# Mutational analysis of a minibinder against PemK

The target was the growth inhibitor PemK from Hyphomicrobiales.

Target sequence: MRLPDRVEPGLVLKYGYLWSDEAESGREDGRKDRPAVVVLRREIVRNTLMVTVAAMTHSPPRAGQRPVMVPPAVKQRLGLDEQASWIVTHELNTFVWPGPDLRPIGRLPGSADDRCFYGYIPNSLLRKIVQGIADNRAEQRFKLVKRSFEGP

Starting binder sequence: MKKEKESKEARKFRKKIKKKYKKLAKKNLSIKEFFKQLLKLHKENKRFYKKRGYKYDQAEANRNYTEALDKGGERLGIEDPEKAEEEFLKQ

In silico complex, binder last:
């Protein structure tokens, strides 16, 4: 699996995202892989990077949860499908980079599609996502799932 | 572990197109002309790889486009560049 040269906010990964209710029920793996947007990176110690991601979904979240719609042109440039998609801002996953939950976007190892990333979103869209996260945190409607460093 | 080797022609073009995106982001253009030139560069980039059968790096192409959109939008005073782009594409 090919990693990006740098990880910065706005990068879209293919990720085994674990929903907060799944984590609370004792699951360690997400049910399916999905695009996820990096919203924060932080170096903890030398050579250790924490990355926090927001899930992309086709299932529209409730308006009170402050979802952010992904514009069709942005999805097209990322090579994503044509179905309407939203960024979930009321919960996140955080993990030590690269971690066991990154997925290749292609099907075969060593193919042109063995990268685990789609590309970047515009900064204006990232700002909307970060604002939605901040608002959900201020209103105490926010959950953070910490993923294990070691995979199953 | 080793990368597929990029041809000398493809490497030269990749550097050239990246510079074109950066220059476009600095131009003093109308909003309509900015988007027109941005989309033209995107098509030029895709056409180069398709015509020659070279490997197209969609993530890098997206990065170049997105950085130009962000920086050019800020320079031109566009509050919501992706919304403005969607409106331009309707035309």
């Amino acid at each position: 699996m090919r990693l990006p040269d740098r990880v910065e906010p706005g990068l879209v990964l293919k990720y085994g995202y674990l929903w907060s209710d799944e984590a609370e029920s004792g699951r360690e793996d997400g049910r399916k892989d999905r695009p996820a947007v990096v919203v924060l990176r932080r170096e903890i110690v030398r050579n250790t990077l924490m990355v926090t991601v927001a899930a992309m979904t086709h299932s529209p979240p409730r308006a009170g949860q402050r979802p952010v719609m992904v514009p069709p042109a942005v999805k097209q440039r990322l090579g994503l499908d044509e179905q309407a998609s939203w960024i979930v801002t009321h919960e996140l996953n955080t993990f030590v980079w690269p971690g066991p939950d990154l997925r290749p976007i292609g099907r075969l190892p060593g193919s042109a599609d063995d990268r685990c990333f789609y590309g970047y979103i515009p900064n204006s869209l990232l700002r909307k996502i970060v604002q939605g996260i901040a608002d959900n945190r201020a209103e105490q409607r926010f959950k953070l799932v910490k993923r294990s460093f070691e995979g199953p | 572990m080793k990368k597929e080797k990029e041809s000398k022609e493809a490497r030269k073009f990749r550097k050239k197109i990246k510079k074109k995106y950066k220059k476009l982001a600095k131009k003093n253009l109308s909003i309509k002309e900015f988007f027109k030139q941005l989309l033209k560069l995107h098509k030029e980039n895709k056409r180069f790889y398709k015509k020659r059968g070279y490997k197209y790096d969609q993530a890098e192409a997206n990065r170049n486009y997105t950085e130009a959109l962000d920086k050019g939008g800020e320079r031109l005073g566009i509050e919501d560049p992706e919304k403005a782009e969607e409106e331009f594409l309707k035309q």

All structures and effects described here came from computational prediction, and none was confirmed by experiment.

1. The first mutant combined Y65Q and D70Q in binder helix 3. Y65 had rested against target R77, while D70 had contacted target P122 and hydrogen-bonded to the N123 backbone. Computed binding fell sharply from that of the starting design, which remained the incumbent. No reliable complex was predicted, perhaps because glutamine reproduced neither the aromatic face nor the short carboxylate.

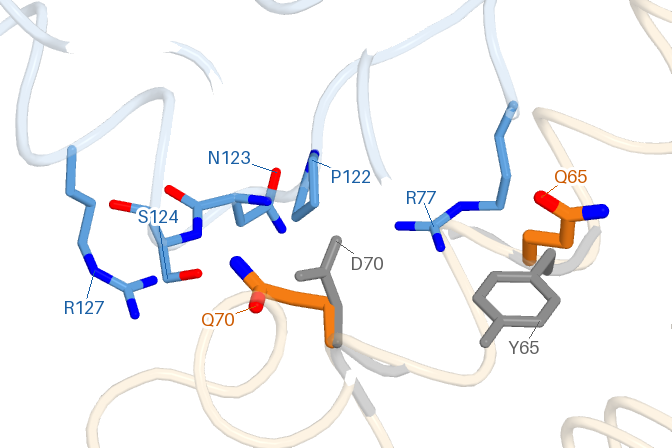
Y65Q and D70Q overlaid near target R77, P122 and N123, with old side chains gray, new ones orange and target residues blue. These views use one predicted model apiece and draw its polar contacts as dashes; some don't hold up in repeat predictions, and the text doesn't count them.

2. A59H and E86V changed an alanine touching target F117 and a glutamate that met target P71 and hydrogen-bonded to the A73 backbone. The predicted loss was large, and the binder's placement became uncertain. Histidine may have crowded its site, and valine's side chain could not form hydrogen bonds.

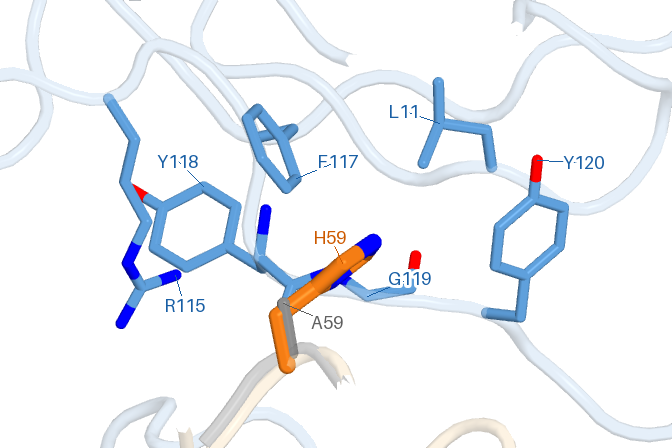
A59H overlaid near target R115, F117 and Y120.

3. E79L and D80P altered a binder loop, where E79 had no stable partner and D80 formed a salt bridge with target K128. Computed binding dropped steeply, leaving no dependable pose. Removing negative charge or constraining the loop could have been responsible.

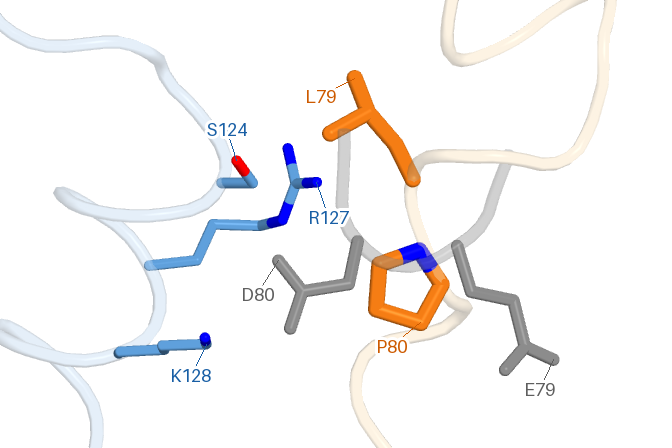
E79L and D80P overlaid near target R127 and K128.

4. E82R and E85N replaced helix 4 glutamates paired with target K128 and R77, respectively. E82 had also contacted target P71, S124 and L125. A large predicted loss followed, with no credible docking, which suggested that this basic surface favored acidic partners.

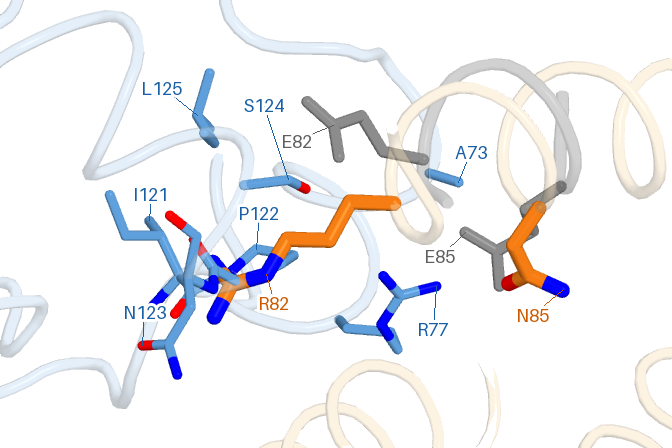
E82R and E85N overlaid near target R77, S124 and L125.

5. E4D changed a residue without lasting contacts, and A59Q enlarged the alanine against target F117. Computed binding went far down, and the pose was unresolved. Together with the histidine mutant, this hinted at limited room around binder position 59.

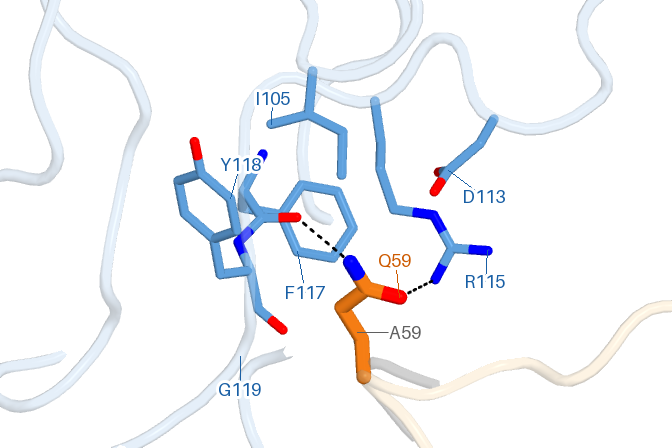
A59Q beside target R115 and F117.

6. E85R and E86N replaced the binder's salt bridge partner for target R77 and its hydrogen bond partner for the target A73 backbone. The result was a predicted loss. No trustworthy complex emerged, although repulsion between the new arginine and target R77 was a plausible contributor.

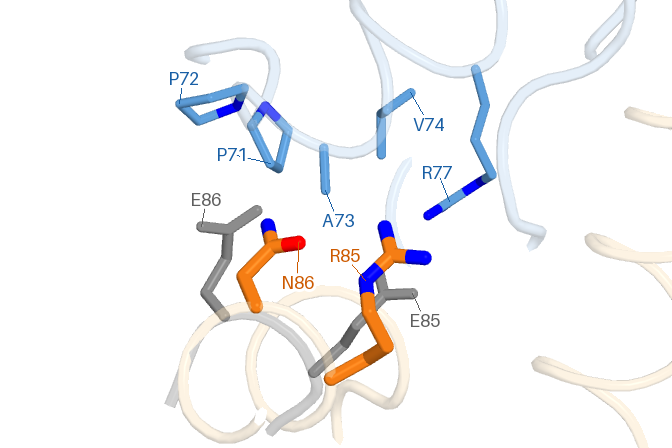
E85R and E86N overlaid near target P71, A73 and R77.

7. N62V was paired with Y65W. N62 had lain against target G119 and hydrogen-bonded to the Y120 backbone, while Y65 had met target R77. Computed binding declined severely, without a settled pose. Valine's lack of a polar group or tryptophan's bulk may have disrupted the fit.

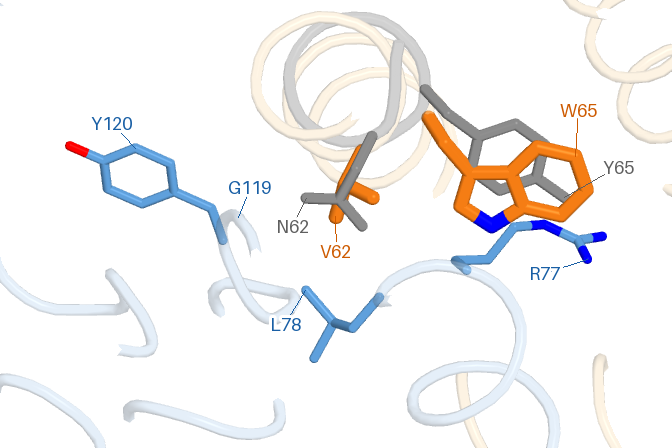
N62V and Y65W beside target R77, G119 and Y120.

8. Q58D and E85K both concerned target R77, whose backbone had hydrogen-bonded to Q58 and whose side chain had paired with E85. The mutant suffered a large predicted loss and could not be placed reliably. Aspartate may have been too short, and lysine may have repelled the arginine.

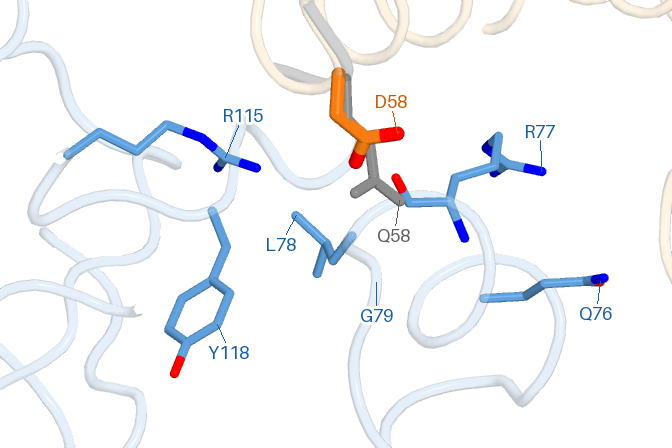
Q58D overlaid near target Q76, R77 and G79.

9. Y65F removed the hydroxyl from the ring against target R77, and D80N neutralized a partner of target K128. Although both mutations roughly preserved shape, computed binding fell heavily and the docking became uncertain. The hydroxyl, the charge or both apparently mattered.

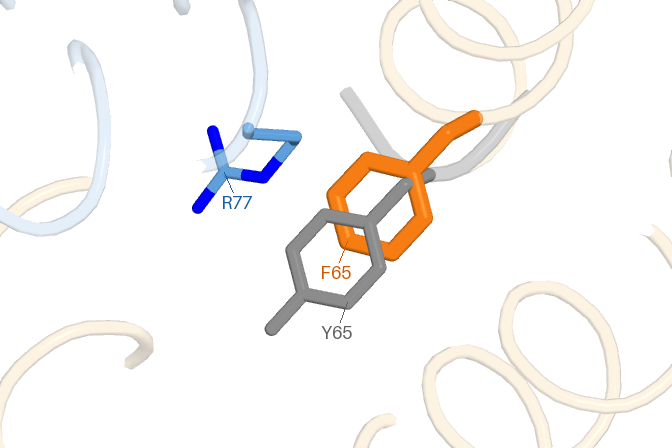
Y65F beside target R77.

10. H42E changed a helix 2 residue that only grazed target R77, and E79K a loop residue with no consistent contact. Computed binding went up, and the mutant became the incumbent. E42 formed a salt bridge with target R77 while K79 remained unengaged, making H42E the likelier contributor, though it was not tested alone.

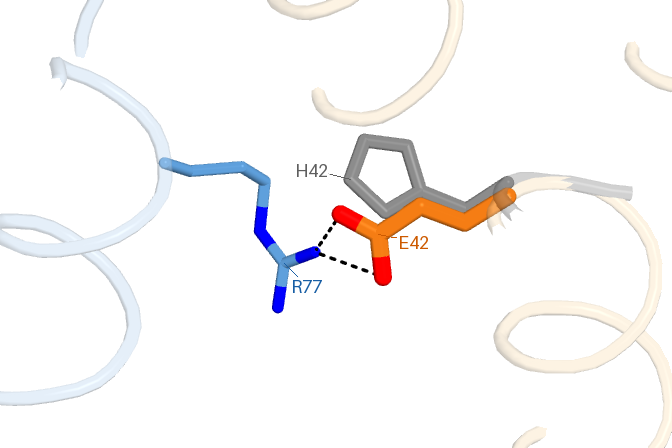
H42E beside target R77.

11. Q58R and K83E were introduced next. In the incumbent, Q58 merely brushed target residues 76–79 and R115, and K83 had no stable partner. A large predicted gain carried both mutations forward. R58 hydrogen-bonded to the target Q76 backbone and lay against G79, while E83 paired with target K128; binder P81 lost its packing against target S124. Longer reach and better charge complementarity may both have helped.

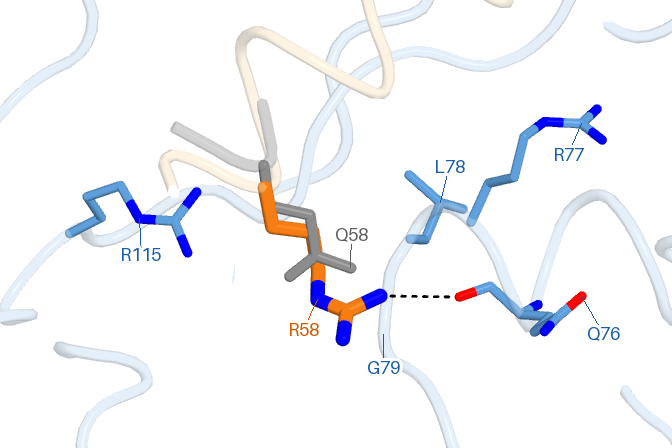
Q58R beside target Q76 and G79.

12. R63F and E82R replaced an arginine lying against target Y120 and the glutamate engaging target P71, S124, L125 and K128. Computed binding went down sharply. The binder adopted a different pose, with F63 against target P4, L11, F117 and Y120, and R82 hydrogen-bonded to target N123 and the P9 backbone. These contacts apparently could not compensate for the original arrangement.

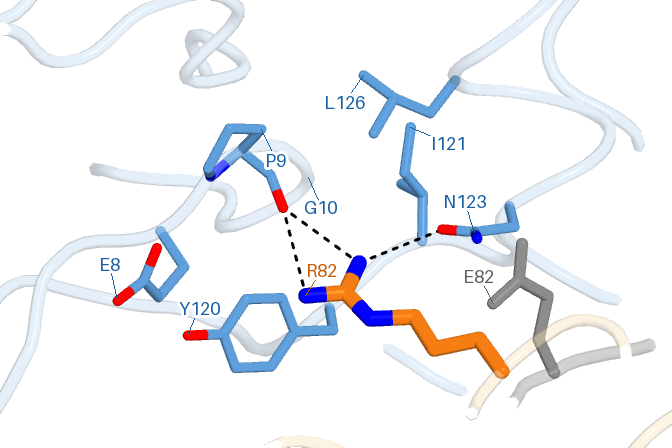
E82R near target P9, Y120 and N123, with the earlier binder overlaid on the new pose.

13. R58F and E82N altered the arginine bonded to the target Q76 backbone and a glutamate paired with target K128. The predicted loss was large. F58 lay against target R115 and Y118, and N82 retained the hydrogen bond to target S124, but neither N82 nor E83 bridged to target K128. Hydrogen bonding without charge may have been insufficient, although R58F confounded that reading.

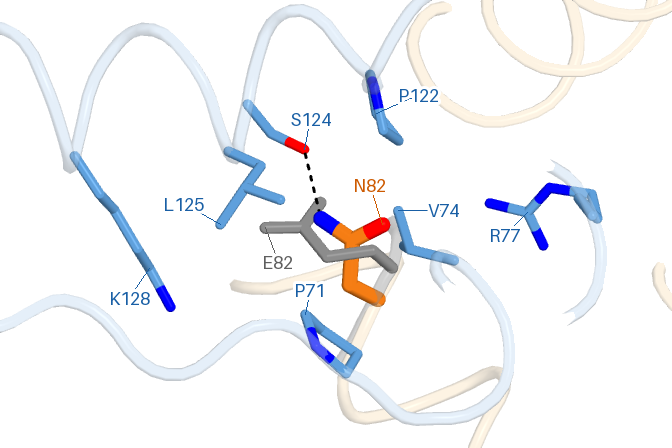
E82N beside target P71, S124 and K128.

14. D70P replaced the aspartate bonded to the target N123 backbone, and L89E a leucine scarcely reaching target A73. Computed binding dropped greatly, with no dependable complex. Proline probably distorted helix 3, besides removing the hydrogen-bonding side chain.

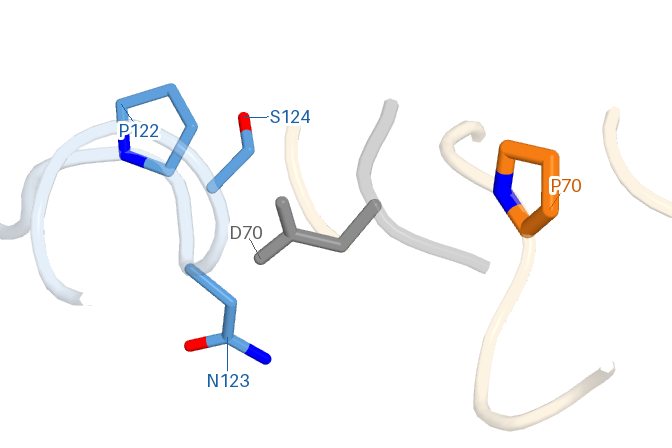
D70P overlaid near target P122 and N123.

15. D70Y and L89Y put tyrosines at the same sites, which had contacted target P122 and N123 and, marginally, A73. A large predicted loss resulted, and the pose was again uncertain. A bulky ring may have fitted poorly where aspartate had approached the target backbone.

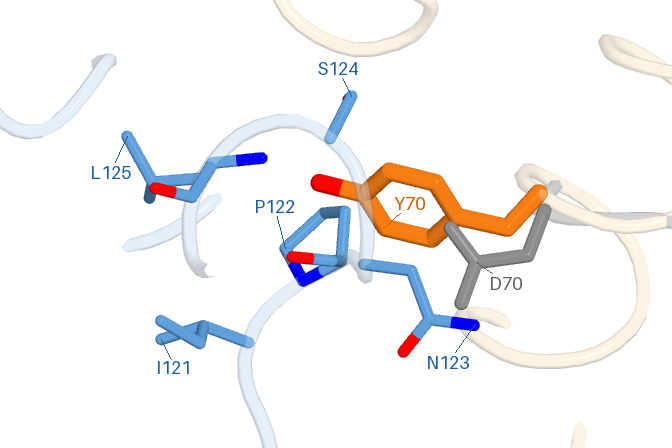
D70Y overlaid near target P122, N123 and S124.

16. Y65R and E82R introduced arginines where the binder had met target R77 and K128, respectively. Computed binding fell far below the incumbent's. No reliable contacts could be read, but like-charge repulsion was plausible at both sites.

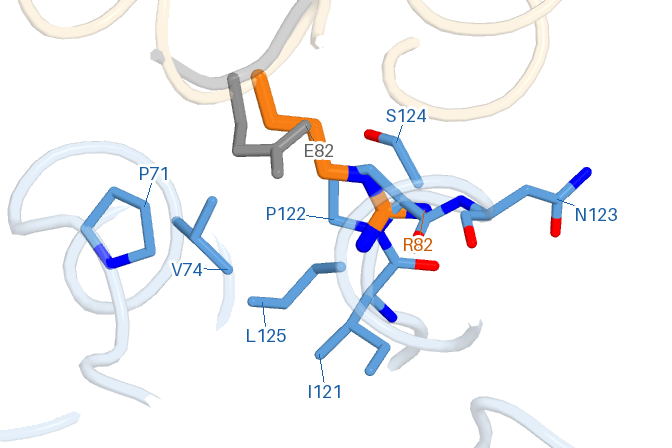
E82R overlaid near target P71, S124 and L125.

17. K46N changed a helix 2 residue without steady contacts, while E83K restored lysine in place of a glutamate paired with target K128. The mutant showed a large predicted loss. Neither new residue engaged the target, and binder R58 lost its hydrogen bond to target Q76. This supported a role for the E83 salt bridge without isolating it.

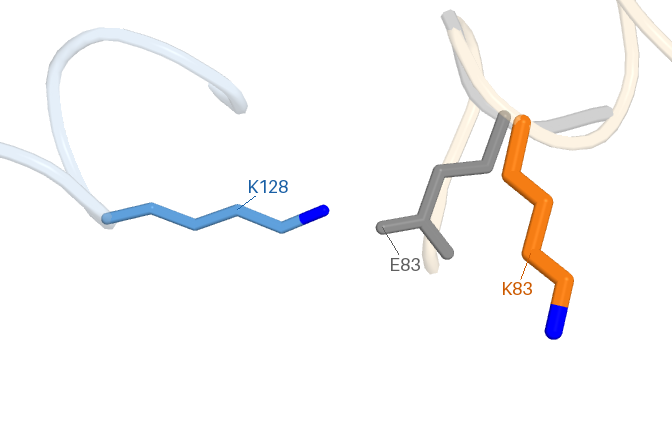
E83K beside target K128.

18. S7P altered a loop residue with no stable partner, and P81V a helix 4 proline that lightly touched target S124. A predicted gain made this mutant the incumbent. P7 remained unengaged, whereas V81 nestled against target P122 and hydrogen-bonded through its backbone to target S124. Binder D80, E82 and E85 also gained packing. Valine has the backbone NH that proline lacks, which may have seated the helix better, though S7P could have contributed.

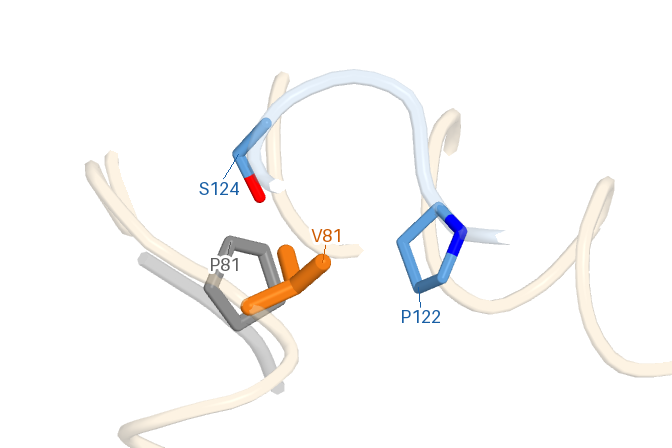
P81V beside target P122 and S124.

The best design carried S7P, H42E, Q58R, E79K, P81V and K83E. Its interface was confidently modelled, and its computed binding far exceeded that of the starting design.

Final binder sequence: MKKEKEPKEARKFRKKIKKKYKKLAKKNLSIKEFFKQLLKLEKENKRFYKKRGYKYDRAEANRNYTEALDKGGERLGIKDVEEAEEEFLKQ

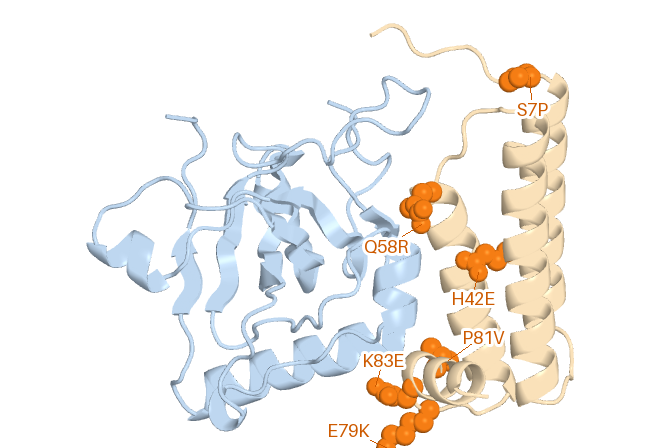
The final complex, with the target pale blue, the binder pale orange and mutated side chains as orange spheres.

Overall, the predictions favored an interface carried by binder helix 3, helix 4 and the loop between them, although paired mutations left individual preferences as inferences. Acidic residues suited the target's basic side chains: binder D80, E82 and E83 faced target K128, and binder E85 faced target R77. Glutamate at binder position 42 accompanied a gain, but its salt bridge was not among the final contacts.

The target's exposed backbone favored polar partners at binder R58, N62, D70 and E86. Packing favored a small residue at position 59 against target F117, tyrosine at 65 against target R77, and valine at 81, which joined binder T66 and L69 around target P122. The predictions argued against positive or neutral replacements for the interface acids, larger side chains at binder position 59, proline or tyrosine at 70, and even conservative substitution of Y65.